The target is a DUF2795 domain-containing protein from Euryarchaeota.

Target sequence: MEEQLSTPSYQVYTKGIDYPKSKQELISYVKEKNAPDAVVRVMEAMEEKQFTSATDLARAFGEAKDRLEGRR

Starting nanobody, numbered sequentially along the chain: EVQLQASGGGLVQPGGSLRLSCAASGITVSSYITSWYRQAPGKQREVVATINKRGITFYQDSVEGRFTISRDMAKNTVYLQMNSLKPEDTAVYFCNAINLGYNGADYWGQGTQVTVSS

A model of the two together, with the target as the first chain:
């Protein structure tokens, strides 16, 4: 079990996923797994593309989260 | 108790403008990531505009250049200025305030209907 003090970990909700996946397919998958709203919100903010691997998703998730949590 | 009260929807002709307001009580809007979502009949709810805690704004591609999210700190209110409205902008619009923390809050306002029809 992973624990984060700021944003819940998304990785538990993407176990077993087969790539490639679109952004909407990823969102649907994690919603079926009852992912927290915070995880879904970060995924909604990711760029639109075909995601090719778990590493690709991790990069995009981190970038979206950084943008939402904000730099001026 | 936290309340988000969205208002300002209505019926407009294509090319028209509307300003939506989301008045907050129980929270300070600058302490949250605030967004406008919309949902058209038969479609998934989608985020159209966000202003983060530091005031940085970003938009869905389809509305960028036409919509502007802003906030008024004195009134504790988040706005969505919608210009050059198109029929595809027809939807119920919702305001949202969220923190992304593990125990973060996720607050939603009531929807306000926007209809763009000639």
């Amino acid at each position: 079990m992973e624990e984060q003090l700021s944003t819940p970990s998304y990785q538990v909700y993407t176990k077993g996923i087969d790539y490639p996946k679109s952004k909407q397919e990823l969102i649907s998958y994690v919603k079926e797994k009852n992912a927290p709203d915070a995880v879904v919100r970060v995924m909604e903010a990711m760029e639109e593309k075909q995601f090719t691997s778990a590493t690709d998703l991790a990069r995009a998730f981190g970038e979206a989260k950084d943008r939402l949590e904000g730099r001026r | 108790e936290v309340q988000l009260q969205a208002s300002g929807g209505g019926l407009v002709q294509p090319g028209g403008s509307l300003r939506l307001s989301c008045a907050a009580s129980g929270i300070t809007v600058s302490s949250y990531i605030t967004s406008w979502y919309r949902q058209a009949p038969g479609k998934q709810r989608e985020v159209v505009a966000t202003i983060n805690k530091r005031g940085i704004t970003f938009y869905q591609d389809s509305v960028e250049g036409r919509f502007t999210i802003s906030r008024d700190m004195a009134k504790n209110t988040v706005y969505l200025q919608m210009n050059s409205l198109k029929p595809e902008d027809t939807a119920v619009y919702f305001c949202n305030a969220i923190n992304l923390g593990y125990n973060g809050a996720d607050y939603w306002g009531q929807g306000t209907q926007v209809t763009v029809s000639s």

The structures here are computer models, and their effects on binding are predicted from the modelled interfaces rather than measured.

What happens when the starting nanobody takes I to E at position 56, in CDR2, and G to S at position 101, in CDR3? The ranking stays about the same. The binder's I56 rests against target R72, whereas E56 only grazes target G70. S101, like the glycine before it, just brushes the target's N-terminal stretch. The binder's F58 also loses contact with target L68. The starting design remains the incumbent, the best so far.

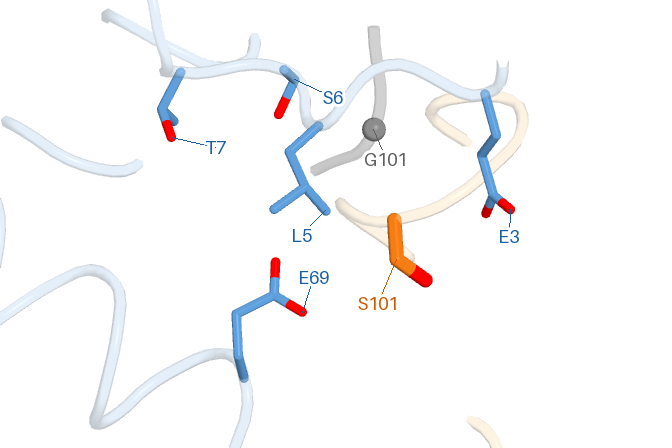
G to S at position 101 near target E3, L5, S6 and T7, with the old side chain gray, the new one orange and target residues blue. Throughout, dashed lines are the polar contacts of just the one model drawn; the text follows the consensus of the predictions, so the two can differ.

How does S to T at position 35, in CDR1, fare? There is no clear predicted gain or loss. Neither side chain holds a steady contact with the target in this comparison. Elsewhere, the binder's V47 picks up target E44 while its F58 lets go of target L68, changes that may offset each other. S35 stays.

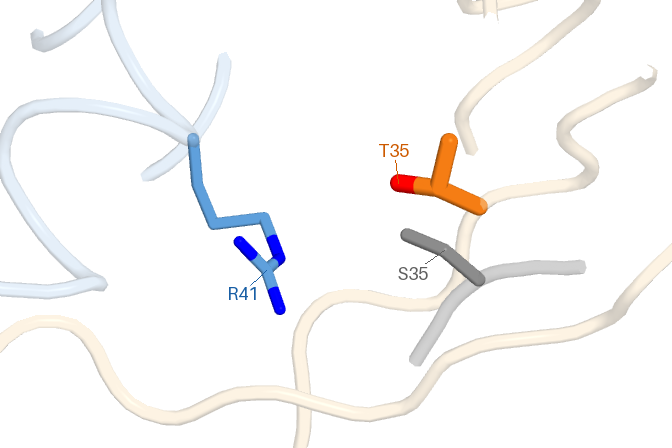
S to T at position 35, shown with target R41.

What comes of two substitutions in CDR2, N to D at position 52 and R to E at position 54? The design ranks far worse and is dropped. In the incumbent, N52 and R54 hydrogen bond to the backbone of target R67 and G70, respectively. The variant has no reliable modelled placement. Backbone carbonyls need hydrogen bond donors, which carboxylates cannot supply, so that is a plausible cause, though the two substitutions cannot be judged separately.

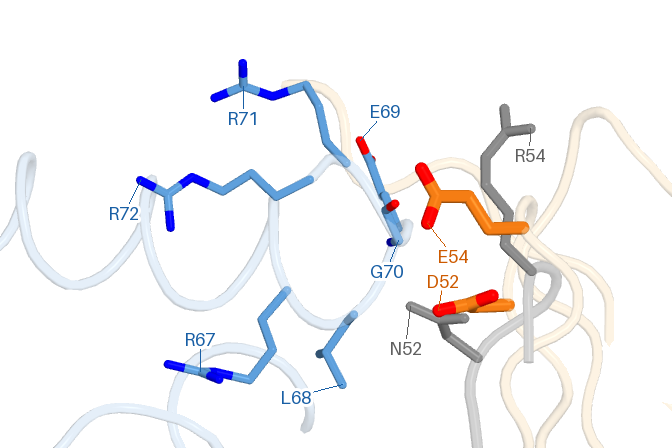
N to D at position 52 and R to E at position 54, beside target residues R67 through R72.

Does Y in place of D at position 106, in CDR3, change the ranking? Hardly at all. The binder's D106 sits near target D37, pairing two negative charges, and Y106 replaces that pairing with packing against the same residue. Removing a repulsion would ordinarily help, and the contacts do not explain why it makes so little difference. The incumbent stands.

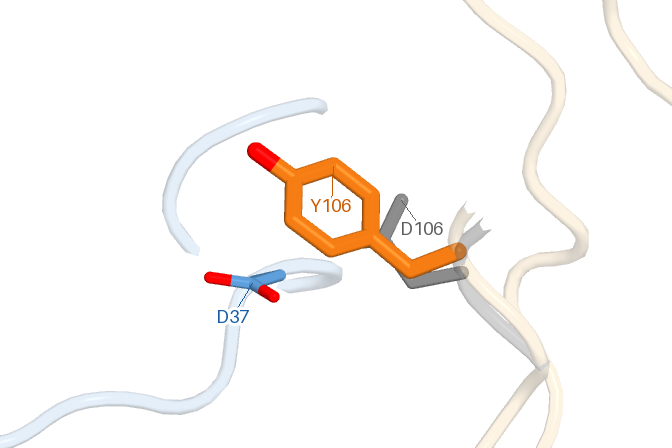
D to Y at position 106, next to target D37.

What about N to L at position 52, by itself? This brings a large predicted loss. Leucine is close to asparagine in size, but it has no amide to bond with the backbone of target R67, and the model finds no convincing way to dock the variant. As the only substitution, it suggests that this polar contact helps anchor CDR2. N52 is kept.

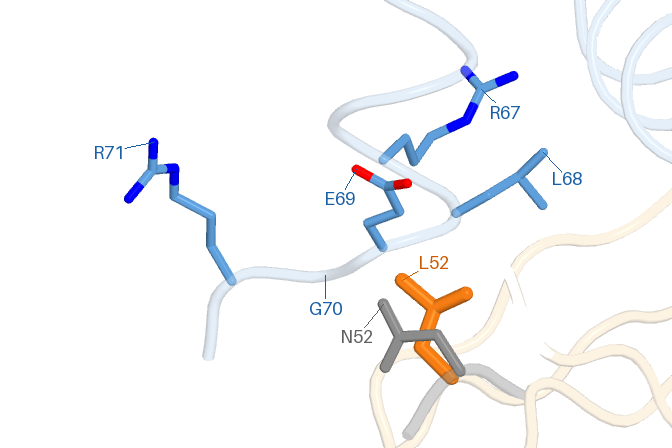
N to L at position 52, with the variant laid onto the earlier design's pose beside target R67 through R71.

Where does L to V at position 100, in CDR3, leave the design? It ranks worse, and leucine stays. The binder's L100 nestles among target A38, V42, L68 and E69, a largely hydrophobic patch contributed by helices. With V100 the arrangement of the complex becomes uncertain. Valine is shorter and branches nearer the backbone, so it probably cannot reach far enough into the patch.

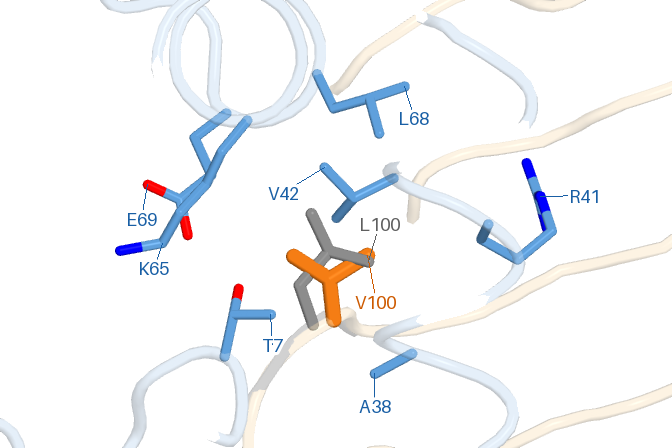
L to V at position 100, with target A38, R41, V42, L68 and E69.

What follows from I to Y at position 33, in CDR1, together with R to D at position 54? The predicted loss is large, and neither is adopted. The incumbent's I33 lies against target L68, and its R54 bonds to the backbone of target G70. No dependable binding geometry emerges for the variant. Tyrosine may crowd L68, or aspartate may fail for lack of a donor; either could account for the result.

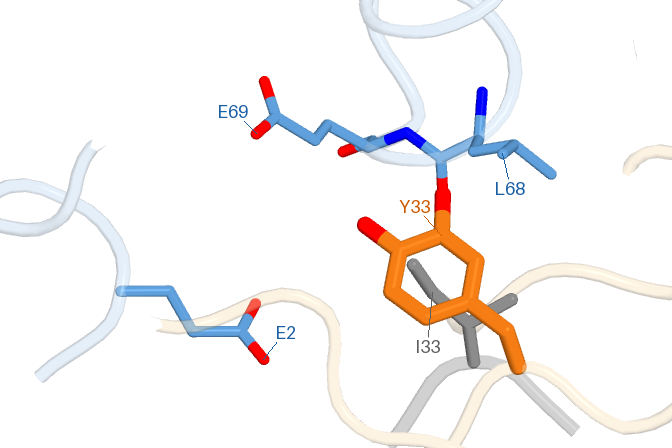
I to Y at position 33, near target E2, L68 and E69.

How does the design respond to F to M at position 58, in CDR2? It ranks better and becomes the incumbent. The binder's M58 packs against target R67 and L68, just as F58 does, while its I98 gains contact with target D37. With the partners at position 58 unchanged, the reason is not obvious. A flexible methionine may fit this surface more comfortably than a rigid ring.

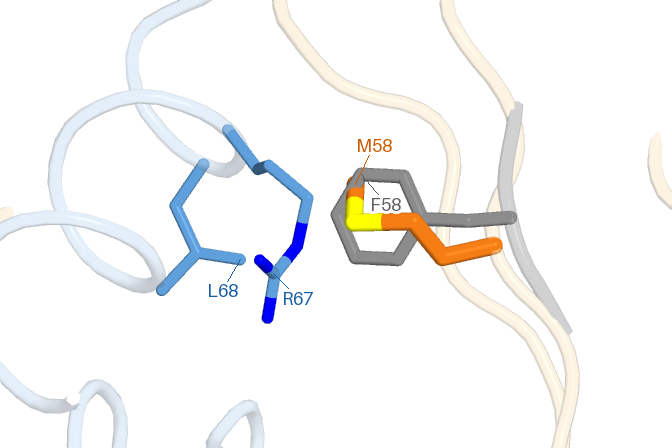
F to M at position 58, against target R67 and L68.

With M58 in place, what does L to F at position 100 do? The design ranks far worse, so L100 remains. Phenylalanine still touches target A38, V42, L68 and E69, but loses leucine's packing on R41 and the backbone hydrogen bond to T7. Other contacts go too: binder T50 with target R41, binder I98 with target D37, and binder Y102 with target S6. The ring seems too bulky to occupy the patch without disturbing its surroundings.

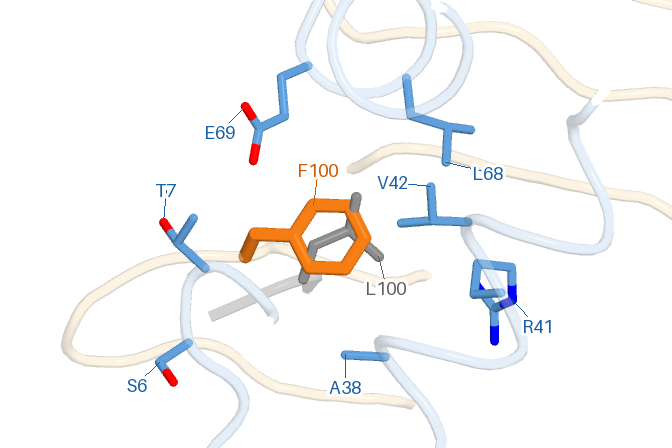
L to F at position 100, among target T7, A38, R41, V42, L68 and E69.

What is the effect of G to L at position 101? The design ranks about level with the incumbent. Where the binder's G101 skims target Q4 through P8, L101 packs against L5 and S6, and its neighbour L100 adds packing on target T7. These contacts with the target's N-terminal stretch apparently count for little, perhaps because that stretch is flexible. Glycine is retained.

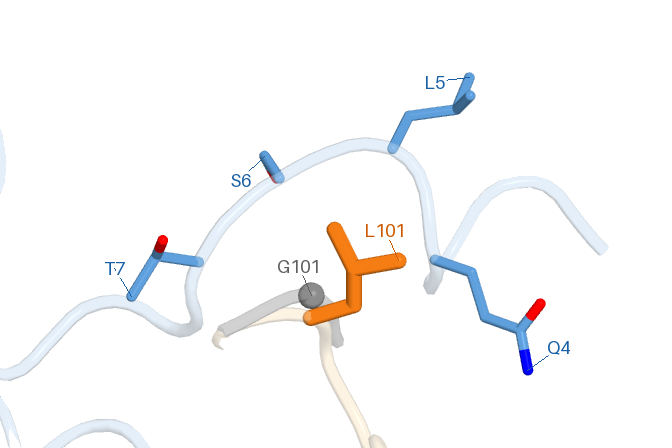
G to L at position 101, alongside target Q4, L5, S6 and T7.

How do N to D at position 52 and G to Y at position 101 fare together? They give a large predicted loss and are set aside. D52 still touches target L68 but lacks the hydrogen bond to the R67 backbone, while Y101 lies against target E69. The binder shifts, losing the contacts of its Y37, Q44 and I98 with target E44, Q24 and D37, respectively. The missing bond fits the earlier losses involving position 52, although the tyrosine may contribute.

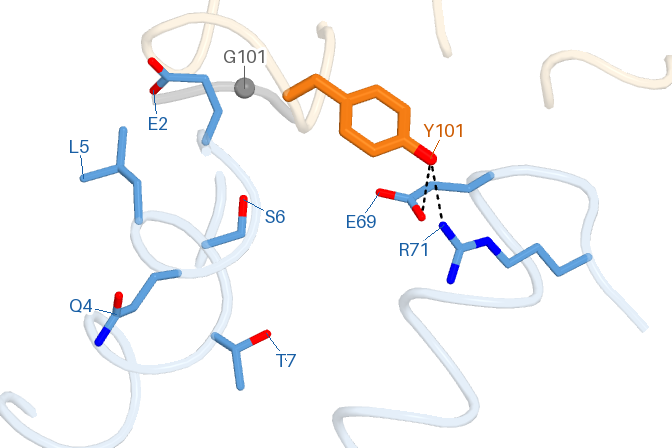
G to Y at position 101, with target Q4 through T7 and E69.

And G to A at position 101, alone? The ranking is essentially unchanged, and so is the incumbent. A101 makes only a glancing contact with target E3, in place of glycine's light touches along Q4 to P8, and the binder's N52 stops packing on target L68. Position 101 appears tolerant of modest side chains without gaining from them.

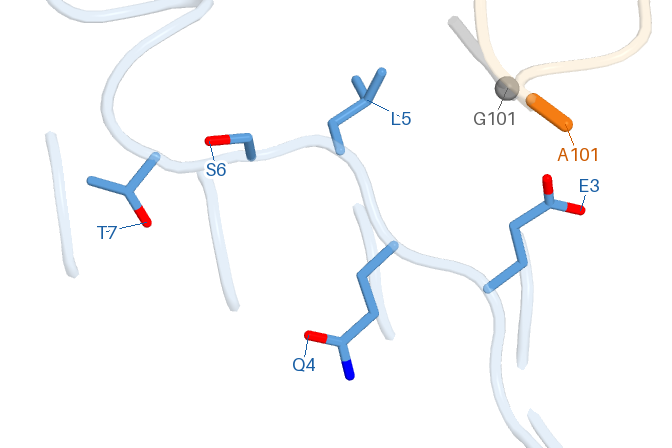
G to A at position 101, near target E3 through T7.

What does D to S at position 106 bring? A predicted gain, making this design the incumbent, with both M58 and S106. Serine keeps the contact with target D37 and removes the negative charge beside it. Relief of repulsion is a reasonable inference, but probably not the whole story, since tyrosine also removed the charge without a gain in the starting design. A small polar side chain may suit the spot better.

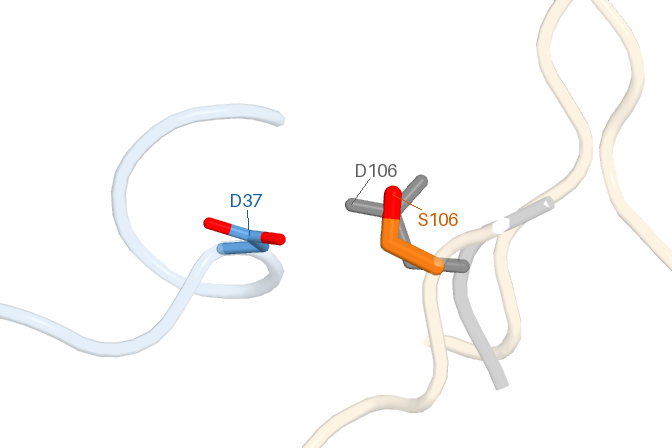
D to S at position 106, next to target D37.

What if L to Y at position 100 is paired with S to G at position 106? The pair ranks worse and is not kept. Y100 touches target A38, V42 and E69, but gives up R41, L68 and the backbone bond to T7. Binder G106, through its backbone, and W108 both hydrogen bond to target D37, yet binder N52 loses its bond to the R67 backbone. The result echoes phenylalanine at position 100, though the glycine's share is unknown.

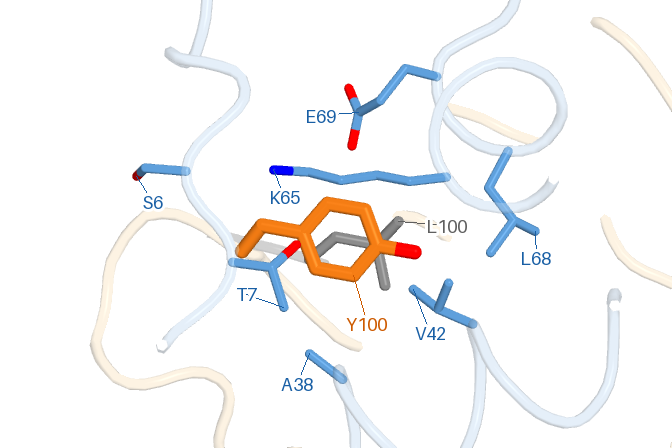
L to Y at position 100, with target T7, A38, V42, L68 and E69.

How does N to W at position 52 compare with the incumbent? It ranks far worse. The incumbent's N52 bonds to the backbone of target R67 and L68 and also packs against L68, whereas the tryptophan variant cannot be placed with any assurance. Tryptophan does carry a donor, but on a large, rigid ring, so the site probably needs compactness as well as hydrogen bonding. Asparagine stays.

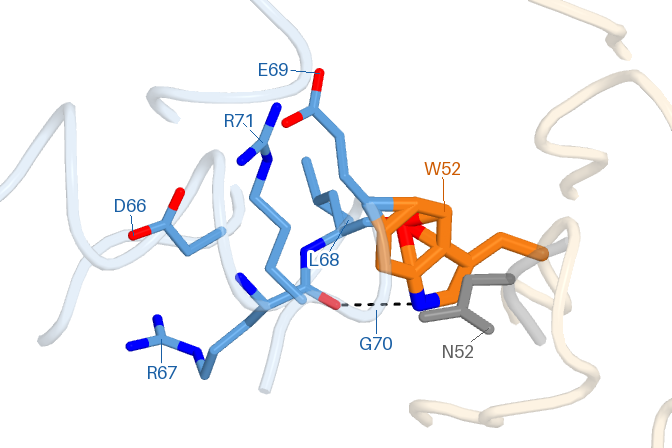
N to W at position 52, beside target D66 through R71.

What results from L to I at position 100 with N to R at position 103, both in CDR3? The predicted effect is roughly neutral, leaving the incumbent in place. I100 keeps target A38, R41, L68 and E69 but loses V42 and the bond to T7. Position 103 has no lasting target contact with either side chain. Binder W108 gains a bond to target D37, while binder S35, N52 and M58 each shed a contact. Isoleucine, an isomer of leucine, seems an acceptable fit in this pairing.

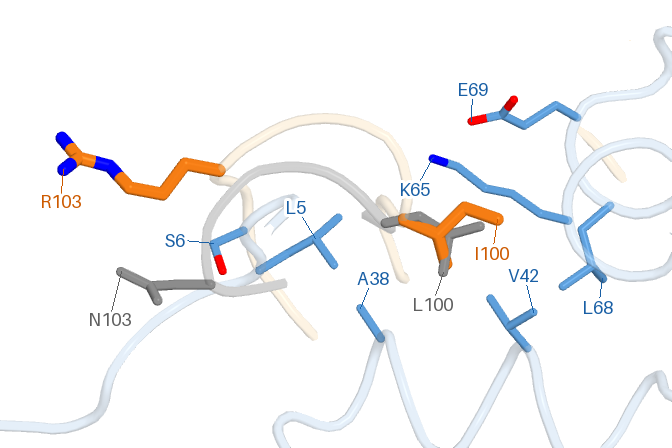
L to I at position 100 and N to R at position 103, with target L5, A38, V42, L68 and E69.

Does I to R at position 56 move the design up or down? Neither, to any clear degree, so I56 stays. In the incumbent it packs against target G70, whereas R56 hydrogen bonds to the backbone of R72, the target's last residue. Binder I98 gains target A38, but N52 and M58 lose packing on target L68 and R67, respectively. A bond to the chain's tip may be worth little, or may be cancelled by those losses.

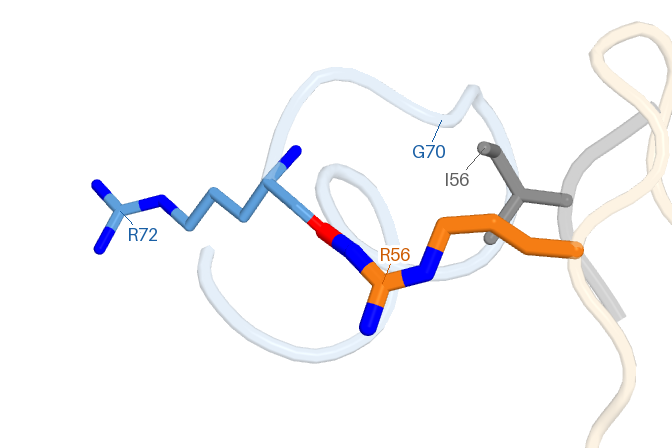
I to R at position 56, with target G70 and R72.

What happens with M to V at position 58? The result is a predicted loss, and methionine is kept. The binder's M58 reaches target R67 and L68, but V58 makes no consistent contact, and N52 loses its bond to the R67 backbone as well. Both methionine and phenylalanine can span this gap, which suggests that reach matters and that packing here helps seat the rest of CDR2.

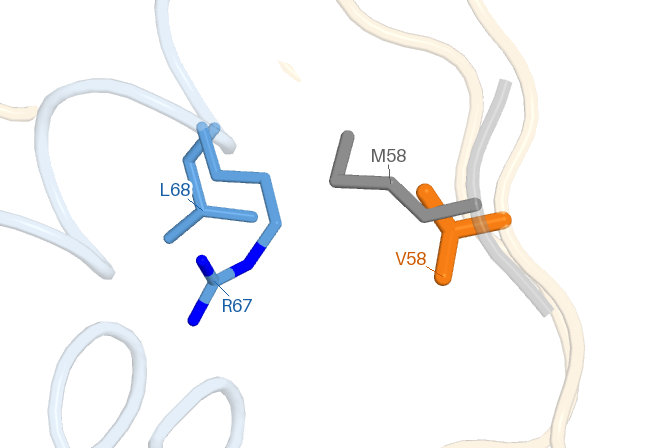
M to V at position 58, facing target R67 and L68.

How does the design fare with R to K at position 54 and Y to K at position 102, in CDR3? It ranks better, and both substitutions are carried forward. The incumbent's R54 packs on target G70 but lies near the like charge of R71. K54 keeps the packing, bonds to the G70 backbone and, though still positive, avoids that close approach. K102 gives up tyrosine's backbone bond with target S6 and makes no steady contact. Binder V47, I98 and W108 gain contacts with target E44, A38 and D37, respectively, while L100 loses R41. Neither lysine can be credited alone.

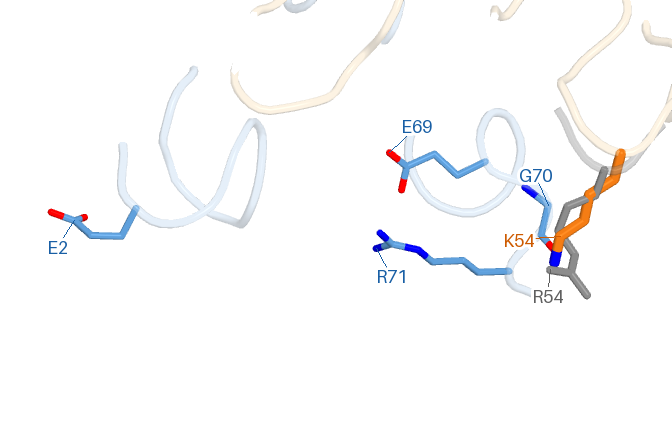
R to K at position 54, near target E69, G70 and R71.

This design is the best overall. It carries F to M at position 58, D to S at position 106, R to K at position 54 and Y to K at position 102. It ranks far better than the start, with moderate confidence in its predicted interface.

Final sequence: EVQLQASGGGLVQPGGSLRLSCAASGITVSSYITSWYRQAPGKQREVVATINKKGITMYQDSVEGRFTISRDMAKNTVYLQMNSLKPEDTAVYFCNAINLGKNGASYWGQGTQVTVSS

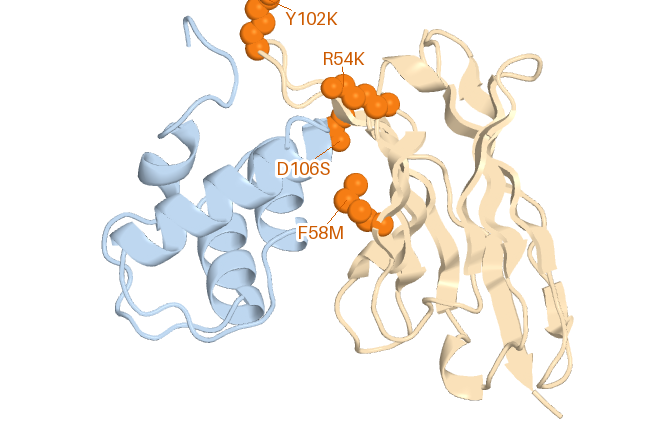
The whole final complex, with the target pale blue, the binder pale orange and the side chains that differ from the start as orange spheres.

Against this target, the predictions favor a nanobody that holds the surface around L68 with both CDR2 and CDR3. Binder position 52 is best left as asparagine, a compact donor for the backbone of target R67 and L68. Position 58 favors a long, flexible hydrophobic side chain, methionine, against the same residues. Position 100 favors leucine, or possibly isoleucine, in the patch around target A38, V42, L68 and E69. Serine suits position 106 beside target D37, and lysine at position 54 offers a donor to the G70 backbone, though it was tested only alongside K102.

Supporting contacts in the final model come from binder I33 on target L68, S35 and T50 on R41, Y37 and V47 on E44, Q44 on Q24, I98 on D37, A38 and R41, and W108 on D37. Most of these were never varied, so their importance is untested.

The predictions argue against replacing N52, against valine or aromatic rings at position 100, against shortening position 58 to valine, and against aspartate at position 106. Acids at position 54 are suspect, though they appeared only with other substitutions. Extra contacts with the target's chain ends, from binder positions 56 and 101, bring no predicted gain.